The target was an abasic site processing protein from Alphaproteobacteria.

Target sequence: MCNDYEQHIRYAEYLRALEEQGLAAPPHQSEADLPRADDVRIGDLAPVMRAEGEGVVALSSMRFGFPPPASAKGGKKGGPVFNFRSEGRSFAQSRRCLIPASAFFEFTGTKYPKAKHRFTLKDAPFLCIAGLWRDVGREAAGEGEKSNQPPAFTMLTTAPGPDVAPIHDRQVVVLRPEDWRHWLHLTKPEADLLRPLPAGSLAVEEVRSGSD

Starting minibinder sequence: QPLTKAQIRRRVQKLHDALEYLYEQLYDEIDKAKKKGGKKGEKKAAKNERKLKLVQKLTKPVQAYLASGSEAALEAAEATFDANKAEYEEILQ

Predicted complex (target, then binder):
């Protein structure tokens, strides 16, 4: 269950990676739309990639985690939903996005501080996690009402691949650059996108020892 | 004043998004109940699996309408929801 990731991607590197895939940023987008963060945690705002027509990918600032629907009344206990299981579901009618990250984190141990493991994608400038987004402000507002809430995003998860399985029993869906447009537009079967990458695709480093 | 086609589509998309959310919540509850085990865990898992099947049943015609925009698909989605409204409202509580 991934609740923490790193965004250290330089804007020039981001644009180069888009260009290599035949994608473009909108004309009004700038470096300020890809702000760096050592840790993006549940509830934080972060840059998220969305399709804006064919061949154009825009960054939008979104909140990490779906809030409960407004219809869920009466002391609903659930917190934000920050991971969605991808198995056996269709996302053709969902609002799809990509979450750019320099790394994602997983934690092990039963006592604080827990061991922290940093995962990166080999042979790529950065990784993108497959995600879903919602315009929660617009969804909460009635006809003619306005909301100041930013959009929200969540990460899709799958069974752990060989690189993650020693650390955790789920993993986020990592997409290589050649699959970014296929996820945004769903131009490949979901089973070919929403799966763990082969062994050796991710590098893992323990960046903090746990107290266990 | 009657709703425009765009307003109807927006309302159906909102329902679809709520059903996606409920699916994940129910799946979590089923998983937790199965991990707890025993007769209590099995009973809770079975109860939530019935709810999850309803969410899936409601989702299919909603997705068909969002894919096609057809009036027949919208009517099917409305009929399915109306036939199961009471049980759906129990899931929301």

All structures and binding outcomes here were computed from models, not measured.

The first design carried L66Y and A67E in the binder's second helix, and it was predicted to be a weaker binder than the starting sequence, which remained the working design. L66 had rested against the target's Q93, while A67 had only grazed it. With a bulky ring and an acid in their places, the binder could not be positioned reliably, so there were no new contacts to inspect and neither swap could be singled out.

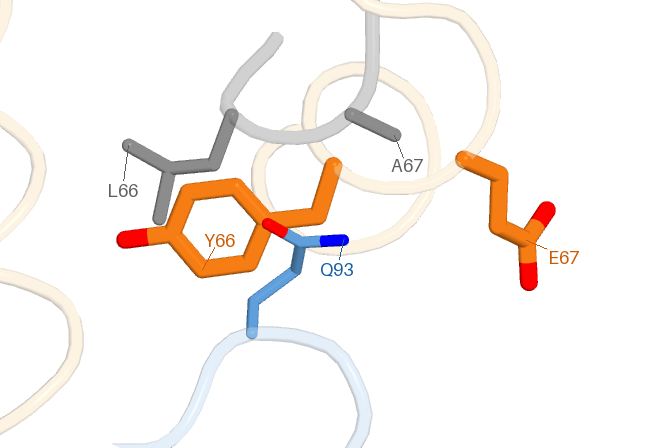
L66Y and A67E laid onto the earlier pose near target Q93, with old side chains gray, new ones orange and target residues blue. Each close-up shows one of several predicted models, with close polar atoms joined by dashes; the text counts only contacts that most of the models share.

Computationally, the binder with E20D in its first helix bound comparably to the working design, and the swap was not kept. E20 had leaned on the target's F84, hydrogen bonded to S94 and formed a salt bridge with R134. Aspartate, one carbon shorter, lost the S94 bond but held on to F84 and R134 and added a backbone hydrogen bond with target R89. Binder D31 also gained a salt bridge to target R85. Either acid seemed to suit this spot.

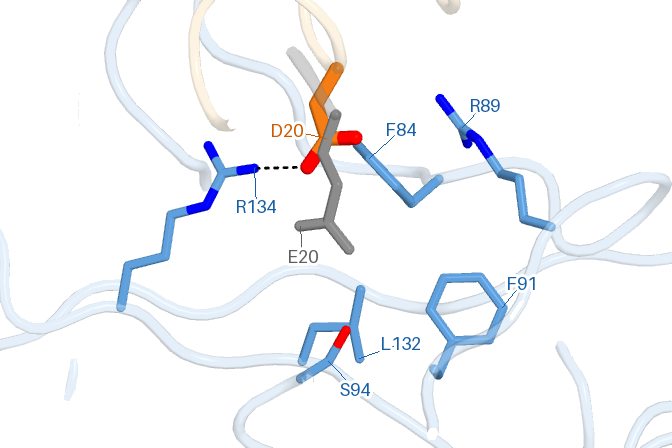
E20D among target residues F84, R89, S94 and R134.

With R9M in the first helix, the binder was predicted to attach more firmly, and this became the working design. R9 had only brushed the target's Q93, and methionine made no lasting contact, so the contacts did not explain the gain. Removing a positive charge may have helped against a target surface rich in arginine.

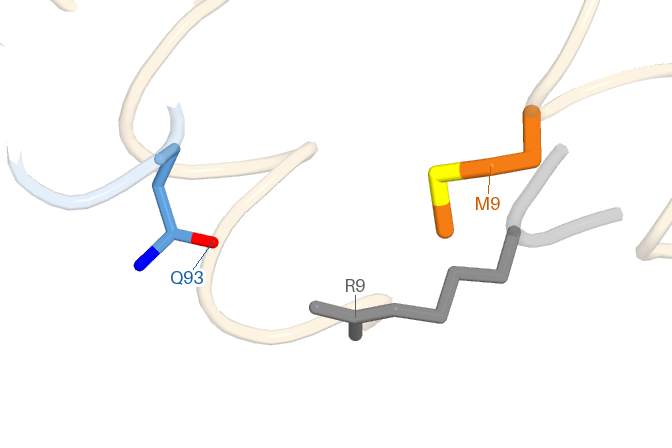
R9M with the target's Q93.

After H16Y, further along the same helix, the binder was expected to bind more loosely, so histidine stayed. Neither the histidine nor the larger tyrosine touched the target consistently, which left the loss without a visible cause.

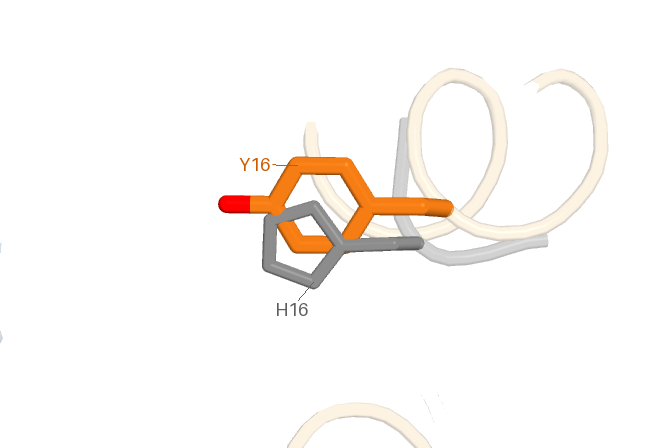
H16Y, with no target residue near enough to draw.

Carrying E20G, the next design was modelled as a far weaker binder than the working design and was dropped. The glutamate had lain against target F84 and paired with target R134, whereas the glycine version had no dependable placement. Glycine has no side chain to do either job, and its flexibility tends to destabilize a helix. Both effects could have contributed.

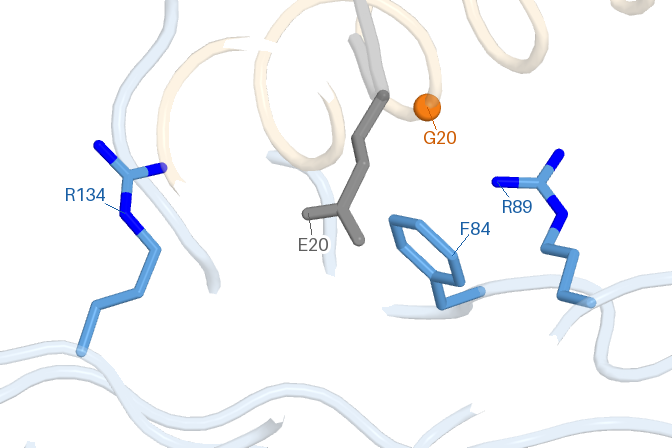
E20G with target residues F84, R89 and R134.

In the calculations, E20Q compared unfavorably with the working design and was also set aside. Glutamine, about the size of glutamate, still met the target's F84, but the salt bridge to R134 became a hydrogen bond from a neutral side chain. Since the shorter aspartate had been tolerated, charge appeared to matter more here than exact length.

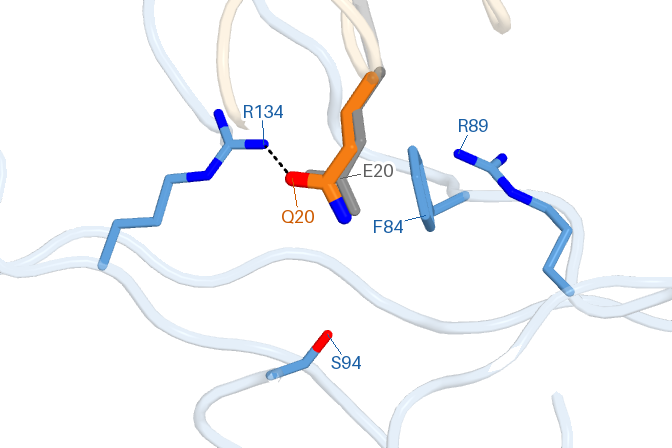
E20Q beside target residues F84, R89, S94 and R134.

With K14E in the first helix and Q56K in the second, the binder was expected to hold the target more firmly, and both swaps entered the working design. K14 had touched the target's E139 and hydrogen bonded to its backbone. E14 stayed in contact but lost that bond and put two negative charges close together, which would normally be a cost. Position 56 had no regular contact before or after.

Elsewhere, binder Q63 settled against target Q93, binder L92 reached target A72, and binder D17 was no longer close to the like charge of E139. Those adjustments may have outweighed the new repulsion, though neither swap could take the credit alone.

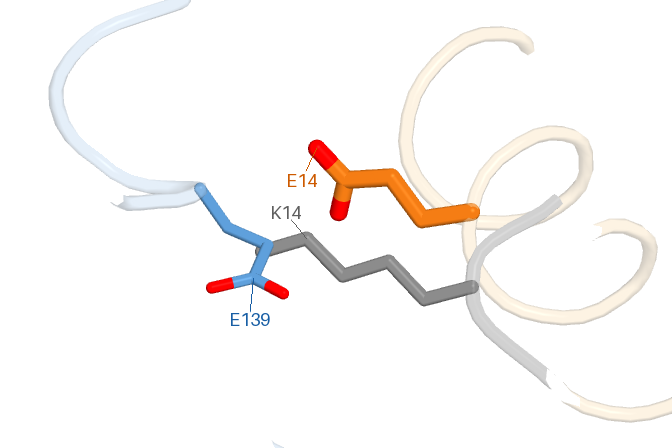
K14E next to the target's E139.

After H16Y, A18V and E20G together, all in the first helix, the binder was predicted to bind much more loosely, and none was kept. In the working design, H16 now touched target Q93, A18 touched target P69, and E20 engaged the target's F84, S94 and R134. The variant yielded no trustworthy arrangement. H16Y and E20G had each been unfavorable alone and could plausibly account for the result, leaving the effect of A18V unknown.

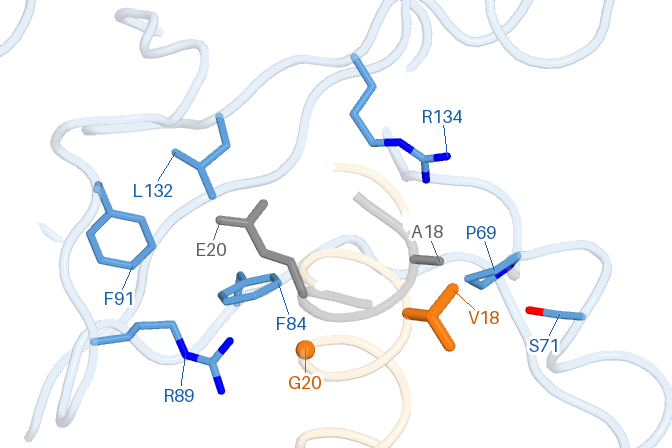
E20G and A18V with target residues including P69, S71, F84 and R134.

Carrying D17I, Y27A and D28N along the first helix, the next design was computed to be a stronger binder, and it took over as the working design. D17 had rested on the target's R134, and isoleucine touched both R134 and E139. Alanine at 27 preserved the tyrosine's contact with target R85 using far less bulk, while N28 hydrogen bonded to R85, which D28 had only skimmed.

There were losses too: binder A18 left target P69, binder Y21 left target F66, and binder E20 lost its salt bridge to R134. A nonpolar residue near the acidic E139 and the new hydrogen bond may have compensated, but the swaps were not tested separately.

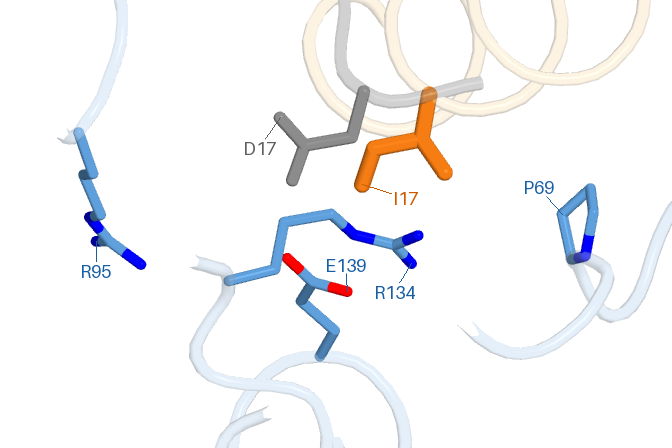
D17I among target residues P69, R95, R134 and E139.

Computationally, a design with Q25D, N28Y and D31Q in the first helix bound far less favorably than the working design and was discarded. Q25 had lightly touched the target's G78, G79 and V81, while N28 and D31 had held target R85 through a hydrogen bond and a salt bridge, respectively. The variant's position on the target was uncertain. Crowding R85 with a large ring while removing an acidic partner was one possible explanation.

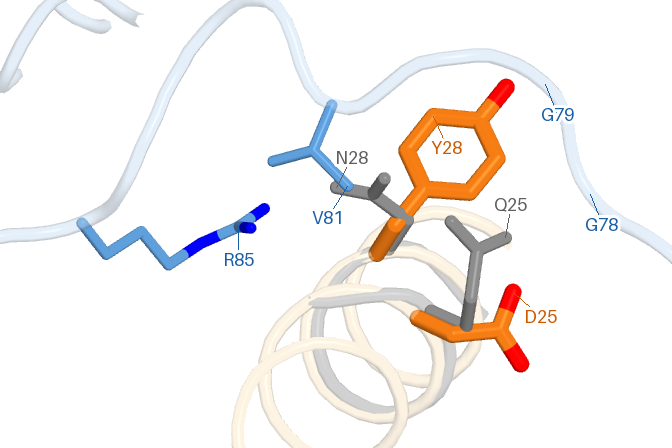
N28Y and Q25D laid onto the earlier pose, with target residues G78, G79, V81 and R85.

E20G came up again, alone on the updated working design, and the binder was predicted to attach much less firmly, so glutamate stayed. Once more, no reliable complex emerged. This time E20 had been touching target F84 without the R134 salt bridge, which suggested that glycine cost more than a charge pair, perhaps the F84 contact or the stability of the helix.

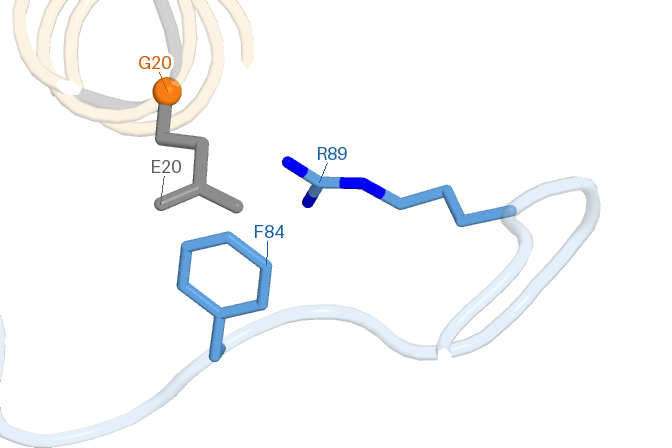
E20G overlaid on the earlier pose, with target residues F84 and R89.

After H16Y was retried on this working design, the binder was expected to bind more loosely, and the swap was left out. H16 had no persistent contact here, and tyrosine only grazed the target's S90 and S94. Such faint contacts did not explain the loss, but the result agreed with the earlier test of H16Y alone.

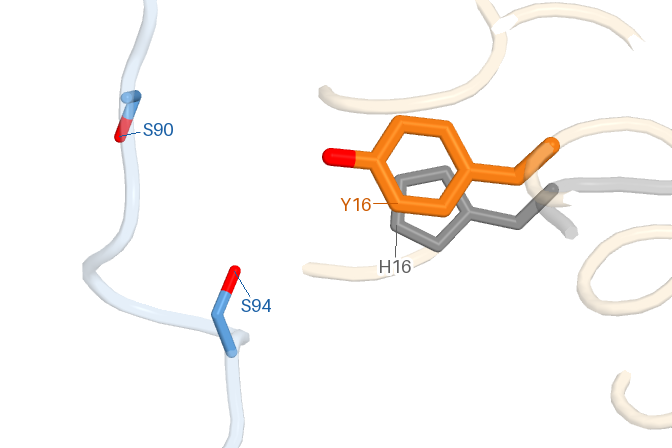
H16Y near target residues S90 and S94.

With Q7A and E24R in its first helix, the binder was predicted to be far weaker than the working design, and neither swap was adopted. Q7 had not engaged the target. E24, however, had nestled against the target's V81, F84 and R85, hydrogen bonded to the R85 backbone, and formed salt bridges with R85 and R89. The variant could not be placed with confidence. A positive charge between those arginines was the likelier culprit, though Q7A was never isolated.

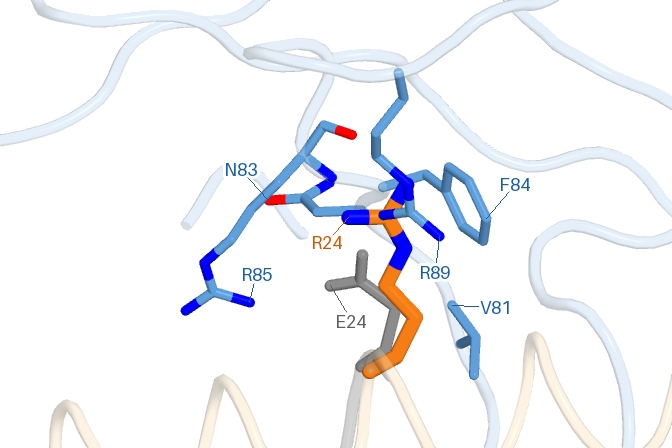
E24R laid onto the earlier pose, with target residues V81, N83, F84, R85 and R89.

Modelled binding with E24V alone was far poorer than that of the working design, so E24 was retained. Valine, short and uncharged, sustained none of the glutamate's contacts, and the binder shifted. Binder H16 and I17 found target F84 and F66, respectively, but binder Y21 lost target P68 and binder A27 lost target R85, among other changes. E24 therefore appeared to anchor the helix, since even a neutral replacement disturbed contacts on either side.

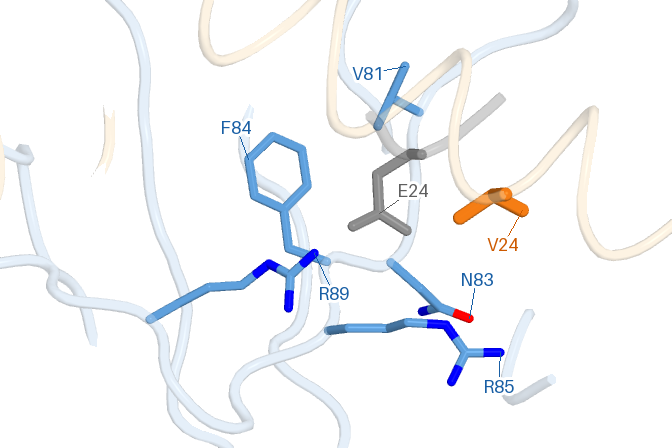
E24V with target residues V81, N83, F84, R85 and R89.

Carrying Y21S, about one helical turn away, the binder was expected to attach far less firmly, and tyrosine stayed. Y21 had fitted against the target's P68, P69, G78 and V81 and hydrogen bonded to the G78 backbone. Serine scarcely reached V81. The binder moved, bringing its H16 and I17 onto target F84 while its Y23 lost target R89 and its E24 lost V81. A small hydroxyl side chain apparently could not replace a broad ring against proline and valine.

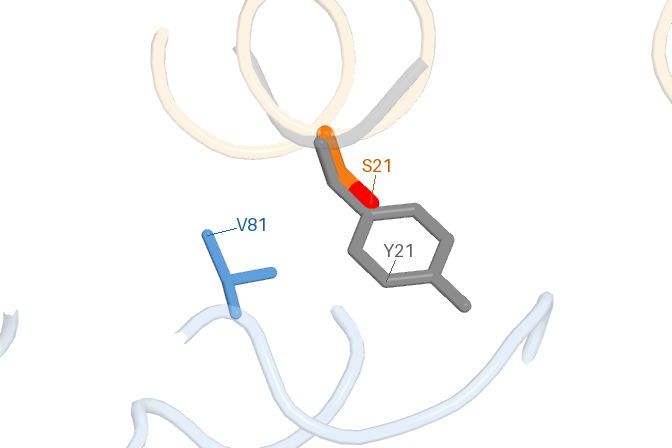
Y21S near target V81, with the old binder laid onto the new pose.

After P61V in the second helix, the binder was predicted to bind tighter, and the swap joined the working design. Neither residue made a stable contact with the target, yet binder E20 regained its salt bridge to target R134 and binder Y21 reached target A72. Proline lacks the backbone hydrogen that a helix uses for bonding, so replacing it may have steadied the fold behind the interface.

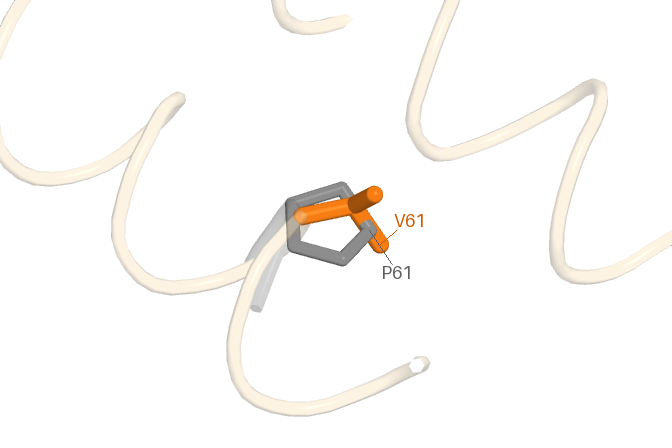
P61V, with no target residue close enough to show.

With E29I in the first helix, the binder was modelled as no different in strength from the working design, which stayed as it was. E29 had made only glancing contact with the target's K76, and isoleucine made none that lasted. Despite their opposite charges, that pair seemed to contribute little.

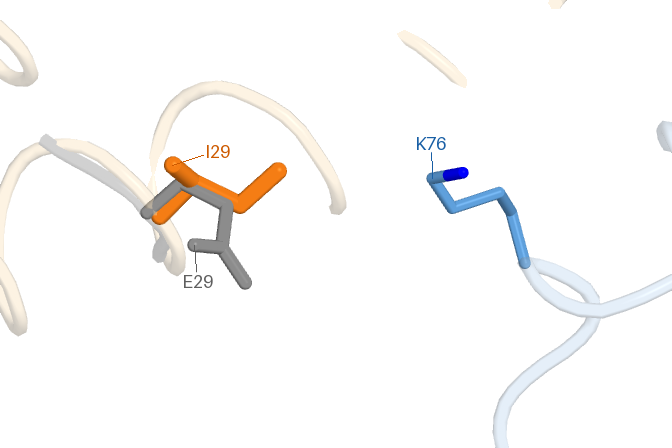
E29I with the target's K76.

Computationally, a design with R10A and A18G in the first helix bound comparably to the working design and was not carried forward. Position 10 had no consistent target partner as arginine or alanine. Both alanine and glycine at 18 just brushed the target's P69 and S71, so there was apparently little to lose.

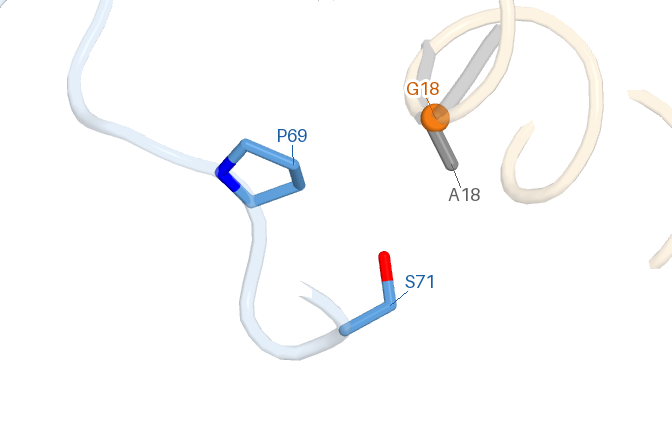
A18G near target residues P69 and S71.

The best design overall was the one that emerged with P61V, which also carried R9M, K14E, D17I, Y27A, D28N and Q56K. It was predicted to bind far better than the start, and its interface was modelled with confidence.

Final sequence: QPLTKAQIMRRVQELHIALEYLYEQLANEIDKAKKKGGKKGEKKAAKNERKLKLVKKLTKVVQAYLASGSEAALEAAEATFDANKAEYEEILQ

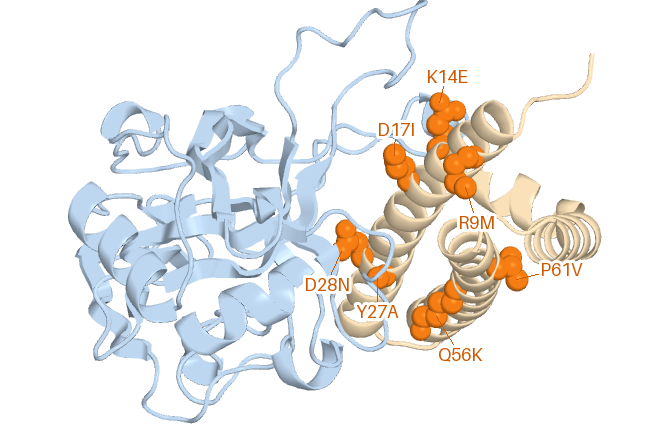
The whole final complex, with the target pale blue, the binder pale orange and side chains that differ from the start as orange spheres.

For this target, the predictions favored a helix built around binder positions 20, 21 and 24. Position 24 called for glutamate, to pair with the target's R85 and R89 while lying against V81 and F84. Position 21 suited tyrosine, with a large ring for the target's P68, P69, A72 and V81 and a hydrogen bond to the G78 backbone. Position 20 preferred an acid against target F84 and R134, with aspartate doing about as well as glutamate when tried.

Around that core, the favored binder set a nonpolar I17 against target P69 and R134 and Y23 against target R89, and it surrounded target R85 with a small A27, a polar N28 and an acidic D31. From the other helices, binder Q63, L66 and L92 reached target S90, Q93 and G75, respectively. None of these supporting positions was tested alone. Away from direct contact, methionine at 9 and valine in place of proline at 61 each improved predicted binding.

The predictions argued against glycine or glutamine at 20, serine at 21, valine or probably a positive charge at 24, and tyrosine at 16. They also disfavored L66Y with A67E, and the combination of Q25D, N28Y and D31Q. Above all, they favored keeping acids opposite the target's arginines and an aromatic ring against its proline loop.